# Exploring a nanobody interface with a tRNA-binding domain, mutation by mutation

The target is a tRNA-binding domain-containing protein from Actinomycetota, possibly just one domain of it: MGVQESPGRLPDVAPADFARLDLRVGRIVEVRDFPTARRPAWRLTIDFGPTIGALTTSAQVTNYPRAELLGRLAIAAINLGVRQIGPVRSECLVLGAVDPDGVVTLLEVPEGTAIGLRIA

The starting binder is a 120-residue nanobody: QVKLQQSGGGLVQPGGSLRLSCAASESISEFNAVGWYRQAPGNQRELVATIYRSGRIKYADSVKGRFTISRDNAKNTVYLQMNNLEPGDTAVYYCNLELRIGTDSSEDYWGQGTQVTVSS

Predicted complex (target, then binder):
């Protein structure tokens, strides 16, 4: 099947626009069920260090078992504002690659990377 | 903002057929999934059929072999062919476009709904 796997290039933005995103390394410290989610999802608590603290969110990453997520380093945007996703307050957005079936592969950093570091 | 206009539906005897159509005001190729949901009185809205960007199709177990989803990207239209209808298929049917916002959520665009009634 000649499937279009990648969407077309998005329009250019200014480098300053990218610099306004606050992307951080954090550690997933809690994974809770989200049974009321319309699409399968986990509720996550992510620790970004003492300056930022722990933030809550959800992510449609149930292709990862709970055990693989707990303690895992993650990359998330922390300055998109608080969004209400059903009963969940979404204080950050975990980053991942989304394939054409909607399956997420989480972004990674090597173990030992300090939490709270800014991604550039 | 994408607008969805549904057509088709109506009253049919058991064993009959109907074809639903849903025309979008914008290209449907940019959405992660396009599909059909239904809602009977007193029930939650449930998936009937969906086509992912990859071309993969998913059907609810209750409609497999009887319903066929298709799309025409040139016309920005999604179809649902419903054959061998049963009284249990009675519901309001909604077309849906899913735009993936991030790993935590999708934005859904819904048609206005069309009643399908299968009278015994």
């Amino acid at each position: 099947m000649g499937v279009q796997e990648s969407p077309g290039r998005l329009p250019d933005v200014a480098p300053a626009d990218f610099a306004r995103l606050d992307l951080r390394v954090g550690r997933i410290v809690e994974v809770r069920d989200f049974p009321t989610a319309r699409r399968p999802a986990w509720r996550l608590t992510i620790d970004f260090g003492p300056t930022i603290g722990a933030l809550t969110t959800s992510a449609q990453v149930t292709n990862y078992p709970r055990a693989e997520l707990l303690g895992r380093l993650a990359i998330a945007a922390i300055n998109l504002g608080v969004r209400q996703i059903g009963p969940v307050r979404s204080e950050c957005l975990v980053l991942g690659a989304v394939d054409p079936d909607g399956v997420v592969t989480l972004l990674e950093v090597p173990e030992g990377t300090a939490i709270g570091l800014r991604i550039a | 903002q994408v607008k969805l206009q549904q057509s088709g539906g109506g009253l049919v005897q058991p064993g009959g057929s109907l074809r639903l159509s849903c025309a979008a005001s914008e290209s449907i190729s940019e959405f992660n999934a396009v599909g059909w949901y239904r809602q009977a009185p007193g029930n939650q809205r449930e998936l009937v059929a969906t086509i992912y960007r990859s071309g993969r199709i998913k059907y609810a177990d209750s409609v497999k072999g009887r319903f066929t989803i298709s799309r025409d990207n040139a016309k920005n239209t999604v179809y649902l062919q419903m054959n061998n209808l049963e009284p249990g298929d009675t519901a309001v049917y909604y077309c849906n476009l899913e735009l993936r916002i991030g790993t935590d959520s999708s934005e859904d665009y819904w048609g206005q709904g069309t009643q399908v009634t299968v009278s015994s």

The target's site includes a loop carrying Pro100 and Asp101, the basic residues Arg38, Arg39 and Arg83, and a hydrophobic stretch from Leu93 to Leu95, with Gln60 also taking part. Numbering is sequential along each chain and follows no antibody scheme.

All structures and effects on binding come from a prediction model, so they are informed guesses and not measurements. Each step mutates the parent sequence, meaning the best design so far, and is compared with it.

## Step 1: Tyr52→Pro

What happens when proline replaces an aromatic ring in CDR2?

Result: Predicted affinity is about the same, and the parent stays. Tyr52 rests against target Asp101, whereas proline only grazes Pro100 and Asp101. The ring appears dispensable, though a new contact between binder Arg100 and target Gln60 may compensate.

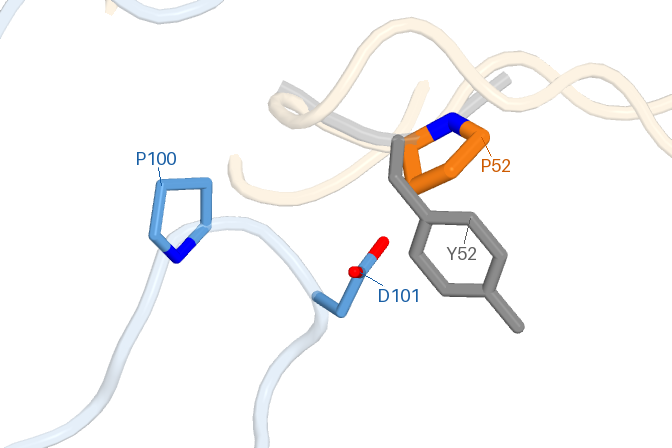
Tyr52→Pro beside target Pro100 and Asp101, with the old side chain gray, the new one orange and target residues blue. In every panel, a dashed line is a polar contact in that particular model; the text follows the consensus of the predictions, so the two can differ.

## Step 2: Gly102→Leu

How does a hydrophobic side chain fare at this CDR3 glycine?

Result: Predicted affinity increases, and Leu102 joins the parent sequence. Glycine hardly reaches target Leu93, but leucine packs against it, probably burying greasy surface. Elsewhere, binder Asn32 gains contact with target Asp101 and Gly102, while binder Ser54 trades contact with Pro100 for a backbone hydrogen bond to Asp101.

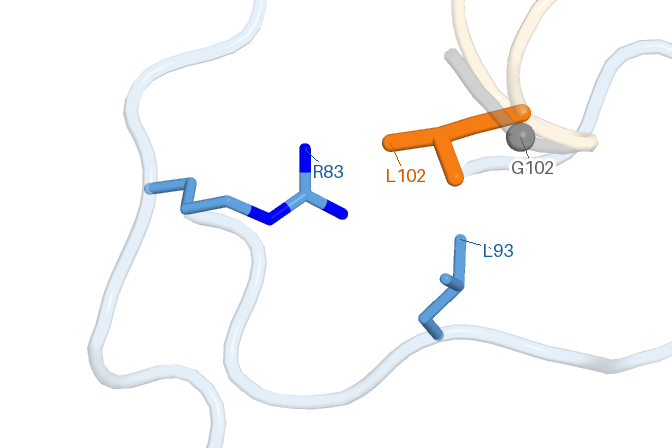
Gly102→Leu with target Arg83 and Leu93.

## Step 3: Asp104→Ser

What if this CDR3 aspartate becomes small and neutral?

Result: Predicted binding is essentially unchanged, so Asp104 remains. Aspartate forms a salt bridge with target Arg83 and lies against Ile85 and Leu93. Serine gives these up and hydrogen-bonds through its backbone to target Gln60. The salt bridge therefore seems replaceable.

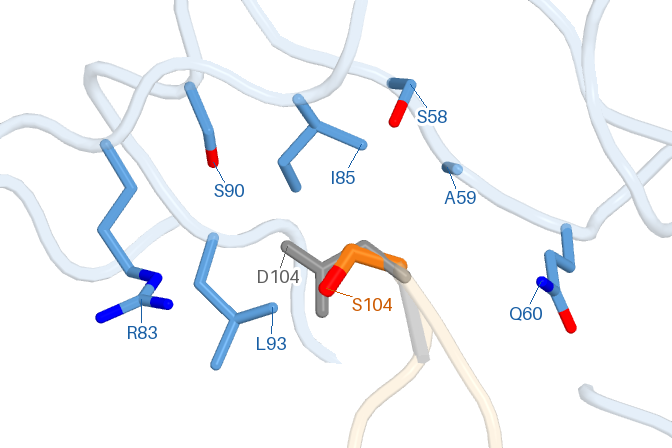
Asp104→Ser among target residues including Gln60, Arg83, Ile85 and Leu93.

## Step 4: Asp108→Asn

What does swapping an acid for its amide do late in CDR3?

Result: Predicted affinity holds level, and the parent is retained. The salt bridge from Asp108 to target Arg38 dwindles to a faint contact. An exposed ion pair may be worth little, since water competes for both charges.

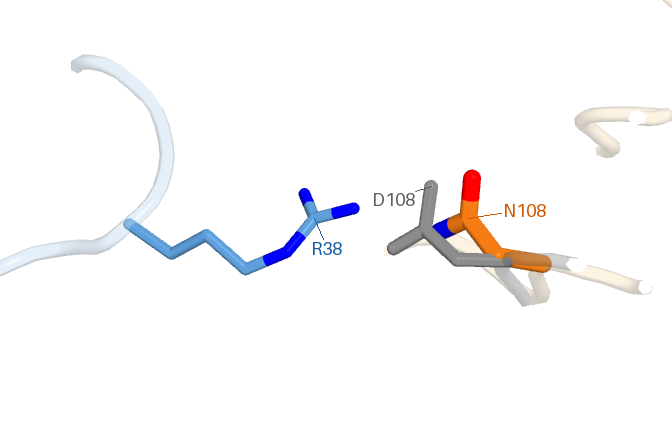
Asp108→Asn next to target Arg38.

## Step 5: Thr103→Phe

How does a large aromatic residue do in the middle of CDR3?

Result: The mutant is a far poorer predicted binder and is discarded. Thr103 makes a backbone-to-backbone hydrogen bond with target Gln60, bonds to the backbone of Val94, and nestles against Val94, Leu95 and Val104. With phenylalanine, the model cannot place the nanobody reliably. The ring is probably too big for this niche, and it lacks threonine's hydroxyl.

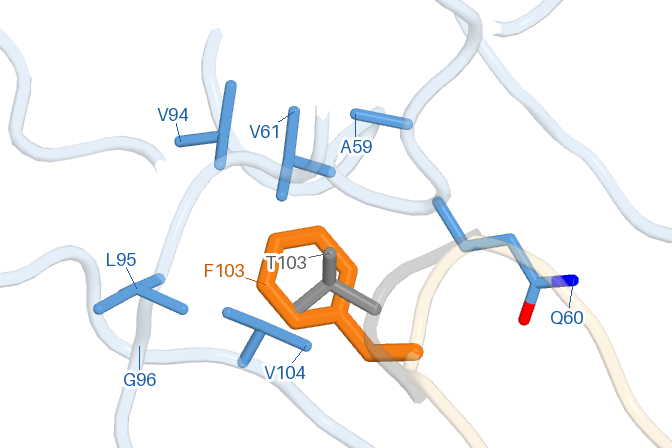
Thr103→Phe with target residues including Gln60, Val94, Leu95 and Val104.

## Step 6: Asn32→Gly

What follows from removing this CDR1 side chain?

Result: Predicted affinity decreases sharply, so Asn32 stays. Asparagine sits against target Asp101 and Gly102, and without it no trustworthy binding arrangement emerges. Glycine may both remove that support and loosen CDR1.

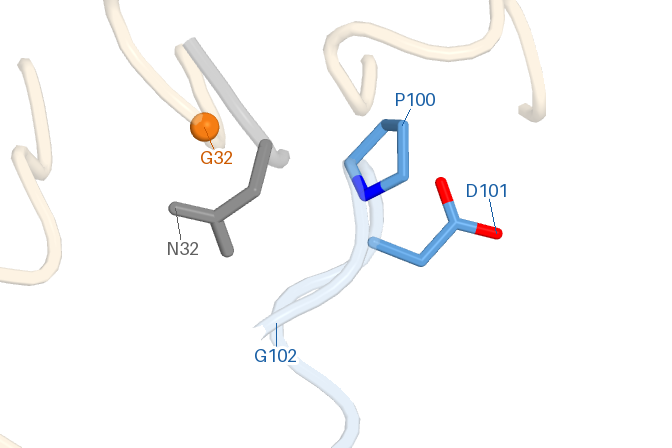
Asn32→Gly by target Pro100, Asp101 and Gly102.

## Step 7: Asn32→Leu

And a nonpolar residue of similar size in the same place?

Result: Leucine is predicted to impair binding and is not kept. It still contacts target Asp101 and Gly102, but the backbone hydrogen bond from binder Ser54 to Asp101 disappears amid other shifts. Filling the space is evidently not enough, perhaps because this polar loop suits an amide better.

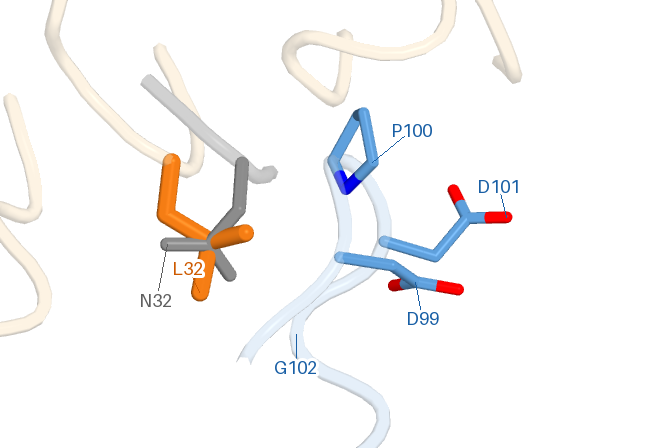
Asn32→Leu alongside target Asp99 through Gly102.

## Step 8: Asn32→Gln

What about keeping the amide and lengthening it by a carbon?

Result: This design is predicted to bind worse, leaving the parent in place. Glutamine hydrogen-bonds to the backbone of target Asp99 and Pro100 and still meets Gly102, but no longer packs against Asp101. The three substitutions together suggest that both asparagine's length and its polarity matter.

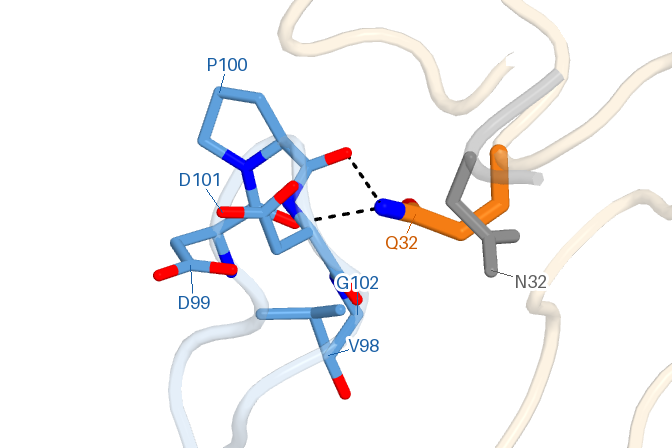
Asn32→Gln alongside target Val98 through Gly102.

## Step 9: Ser54→Gly

How does CDR2 respond when this serine loses its side chain?

Result: Predicted affinity decreases, and Ser54 is retained. Serine hydrogen-bonds to target Asp101 through both backbone and hydroxyl, while glycine merely brushes the area. Binder Asn32 also loses its contacts with the same loop. New contacts from binder Arg53 apparently cannot replace this grip on the aspartate.

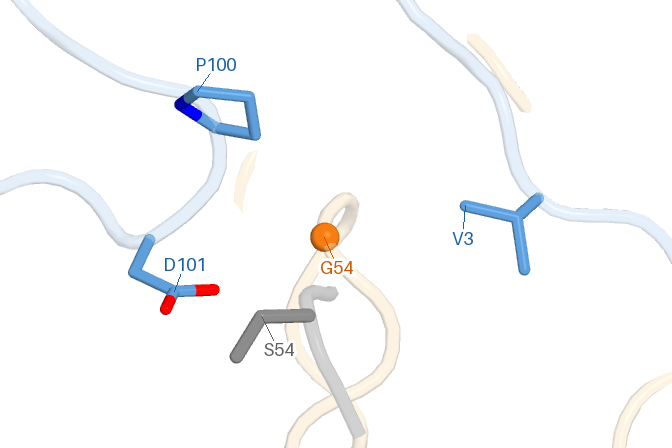
Ser54→Gly near target Val3, Pro100 and Asp101.

## Step 10: Asp108→Pro

What does proline do at position 108 of CDR3?

Result: It is predicted to impair binding severely and is dropped. Proline cannot form the salt bridge to target Arg38, and the modelled complex becomes uncertain. Since asparagine is tolerated here, the likelier cause is proline's rigid ring and missing backbone NH, which could distort CDR3.

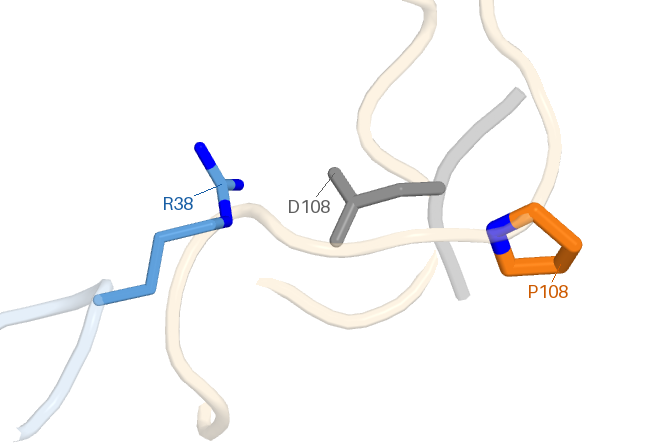
Asp108→Pro laid onto the parent's pose, with target Arg38.

## Step 11: Ser105→Gln

How does a longer polar side chain fare at this CDR3 serine?

Result: The mutant is a better predicted binder and becomes the parent. Serine only skims target Gln60, and glutamine just skims Gln60 and Ile85. Binder Asn32 gains contact with target Pro100, while binder Arg100 loses its packing with target Gly102. These small shifts do not clearly explain the gain.

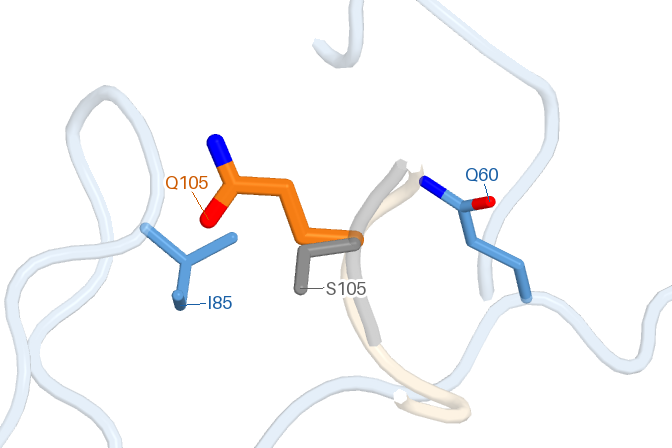
Ser105→Gln with target Gln60 and Ile85.

## Step 12: Ser54→His

What if CDR2's serine becomes a polar ring?

Result: Predicted affinity decreases steeply, so the parent stands. Serine's hydrogen bonds to target Asp101 give way to a complex the model cannot settle on. Histidine can donate hydrogen bonds, but is probably too bulky here. With glycine also predicted to bind worse, the position seems to need a small donor.

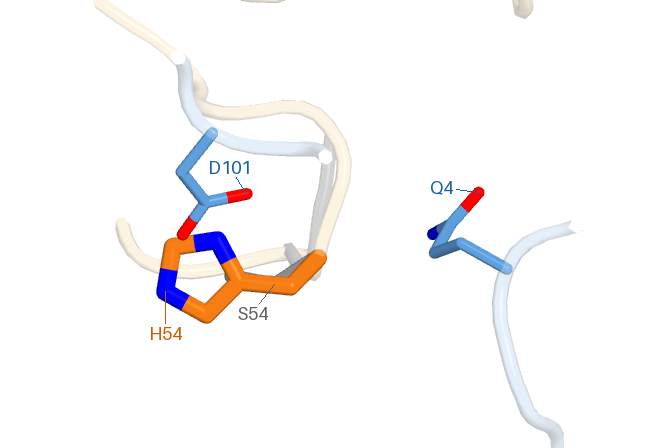
Ser54→His laid onto the parent's pose, with target Gln4 and Asp101.

## Step 13: Arg53→Ile

What comes of exchanging this CDR2 arginine for a branched hydrophobe?

Result: The design is predicted to bind worse, and Arg53 stays. Isoleucine preserves the packing against target Pro100 and the backbone hydrogen bond to Asp101. It loses arginine's hydrogen bonds to target Gln4 and the backbone of Glu5, suggesting that this link to the N-terminal segment is useful.

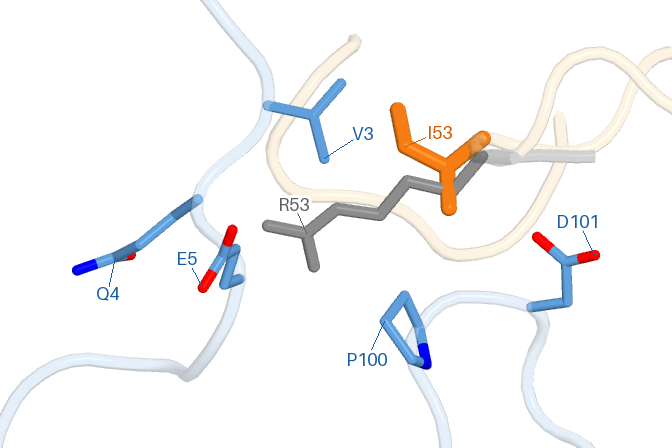
Arg53→Ile with target Val3, Gln4, Glu5, Pro100 and Asp101.

## Step 14: Ser106→Tyr

How does an aromatic residue do at position 106 of CDR3?

Result: Tyrosine is predicted to improve binding and is carried forward. Serine scarcely contacts target Arg39 and Gln60. Tyrosine lies against Arg39 and hydrogen-bonds to the backbone of target Gly102, plausibly helping because aromatic rings pair well with arginine and the hydroxyl adds reach. Binder Arg100 also settles against target Gly102 and Val104, although binder Tyr37 loses a hydrogen bond to Arg39.

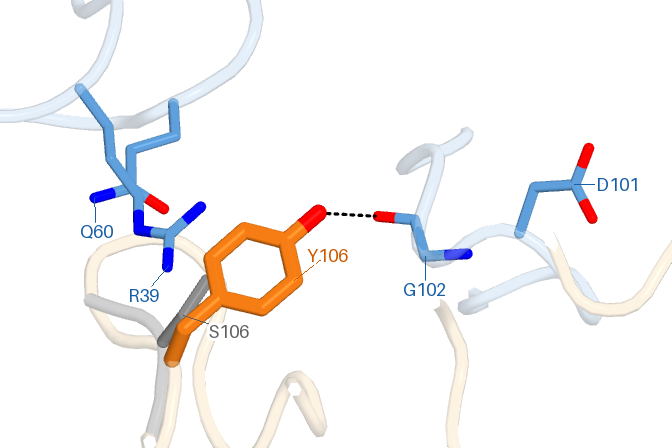
Ser106→Tyr with target Arg39, Gln60, Asp101 and Gly102.

## Step 15: Asn96→Glu

What does a negative charge do at the base of CDR3?

Result: Predicted affinity stays much as it is, so the mutation is not adopted. Asn96 has no lasting contact with the target, while glutamate forms a salt bridge with Arg39. Binder Glu98 already engages that arginine, which may leave little to gain.

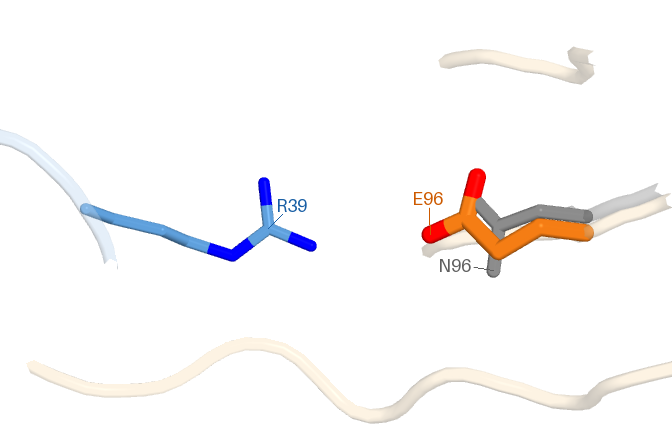
Asn96→Glu beside target Arg39.

## Step 16: Asp104→Lys

What happens when the charge at CDR3 position 104 is reversed?

Result: The mutant is predicted to bind far worse and is set aside. In this parent, Asp104 pairs with target Arg83 and hydrogen-bonds through its backbone to Gln60. Lysine yields no dependable complex. Because serine is tolerated in step 3, repulsion from Arg83 or crowding is a likelier explanation than the lost salt bridge alone.

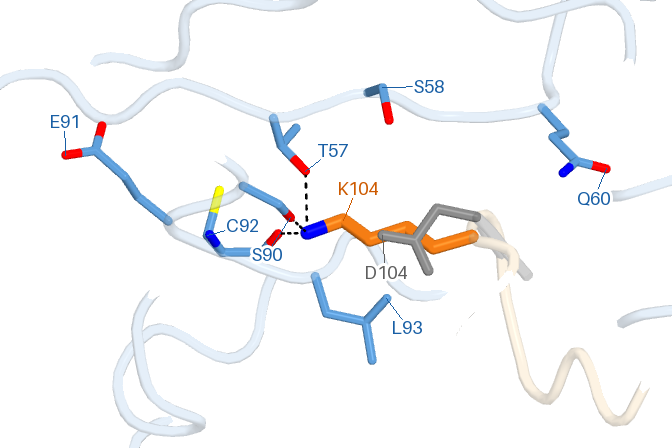
Asp104→Lys among target residues including Ser58, Gln60, Ser90 and Leu93.

## The final design

The best design combines Gly102→Leu, Ser105→Gln and Ser106→Tyr, all in CDR3. It is a far better predicted binder than the start, with a confidently modelled interface.

Its sequence is: QVKLQQSGGGLVQPGGSLRLSCAASESISEFNAVGWYRQAPGNQRELVATIYRSGRIKYADSVKGRFTISRDNAKNTVYLQMNNLEPGDTAVYYCNLELRILTDQYEDYWGQGTQVTVSS

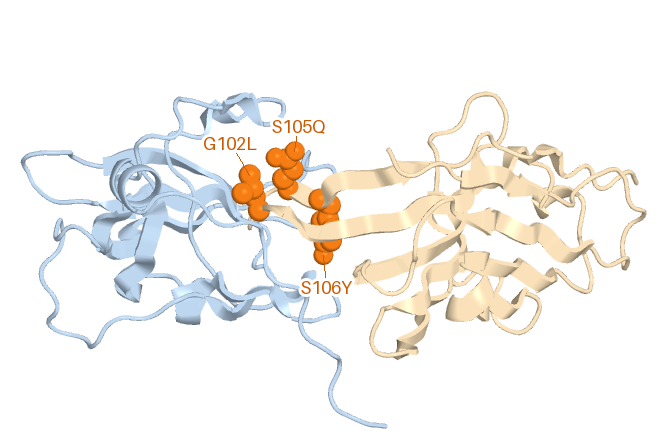
The final complex, with the target pale blue, the binder pale orange and side chains that differ from the start as orange spheres.

## What this target wants

Around the target's Pro100–Gly102 loop, the predictions favor closely fitted polar residues on the binder: asparagine at 32, serine at 54 to hydrogen-bond with Asp101, and arginine at 53 to reach the N-terminal segment. Binder Arg56 also pairs with Asp101, though its contribution is untested.

In CDR3, they favor compact threonine at 103 against target Val94, Leu95 and Val104, hydrophobic leucine at 102 against target Leu93, and tyrosine at 106 against target Arg39. Glutamine at 105 is preferred to serine for unclear reasons.

Individual salt bridges to the target's arginines seem to matter less: neutral polar residues at binder 104 or 108, or an extra acid at 96, leave predicted affinity about level. The predictions argue most strongly against bulky rings at binder 54 and 103, glycine at 32, lysine at 104 and proline at 108.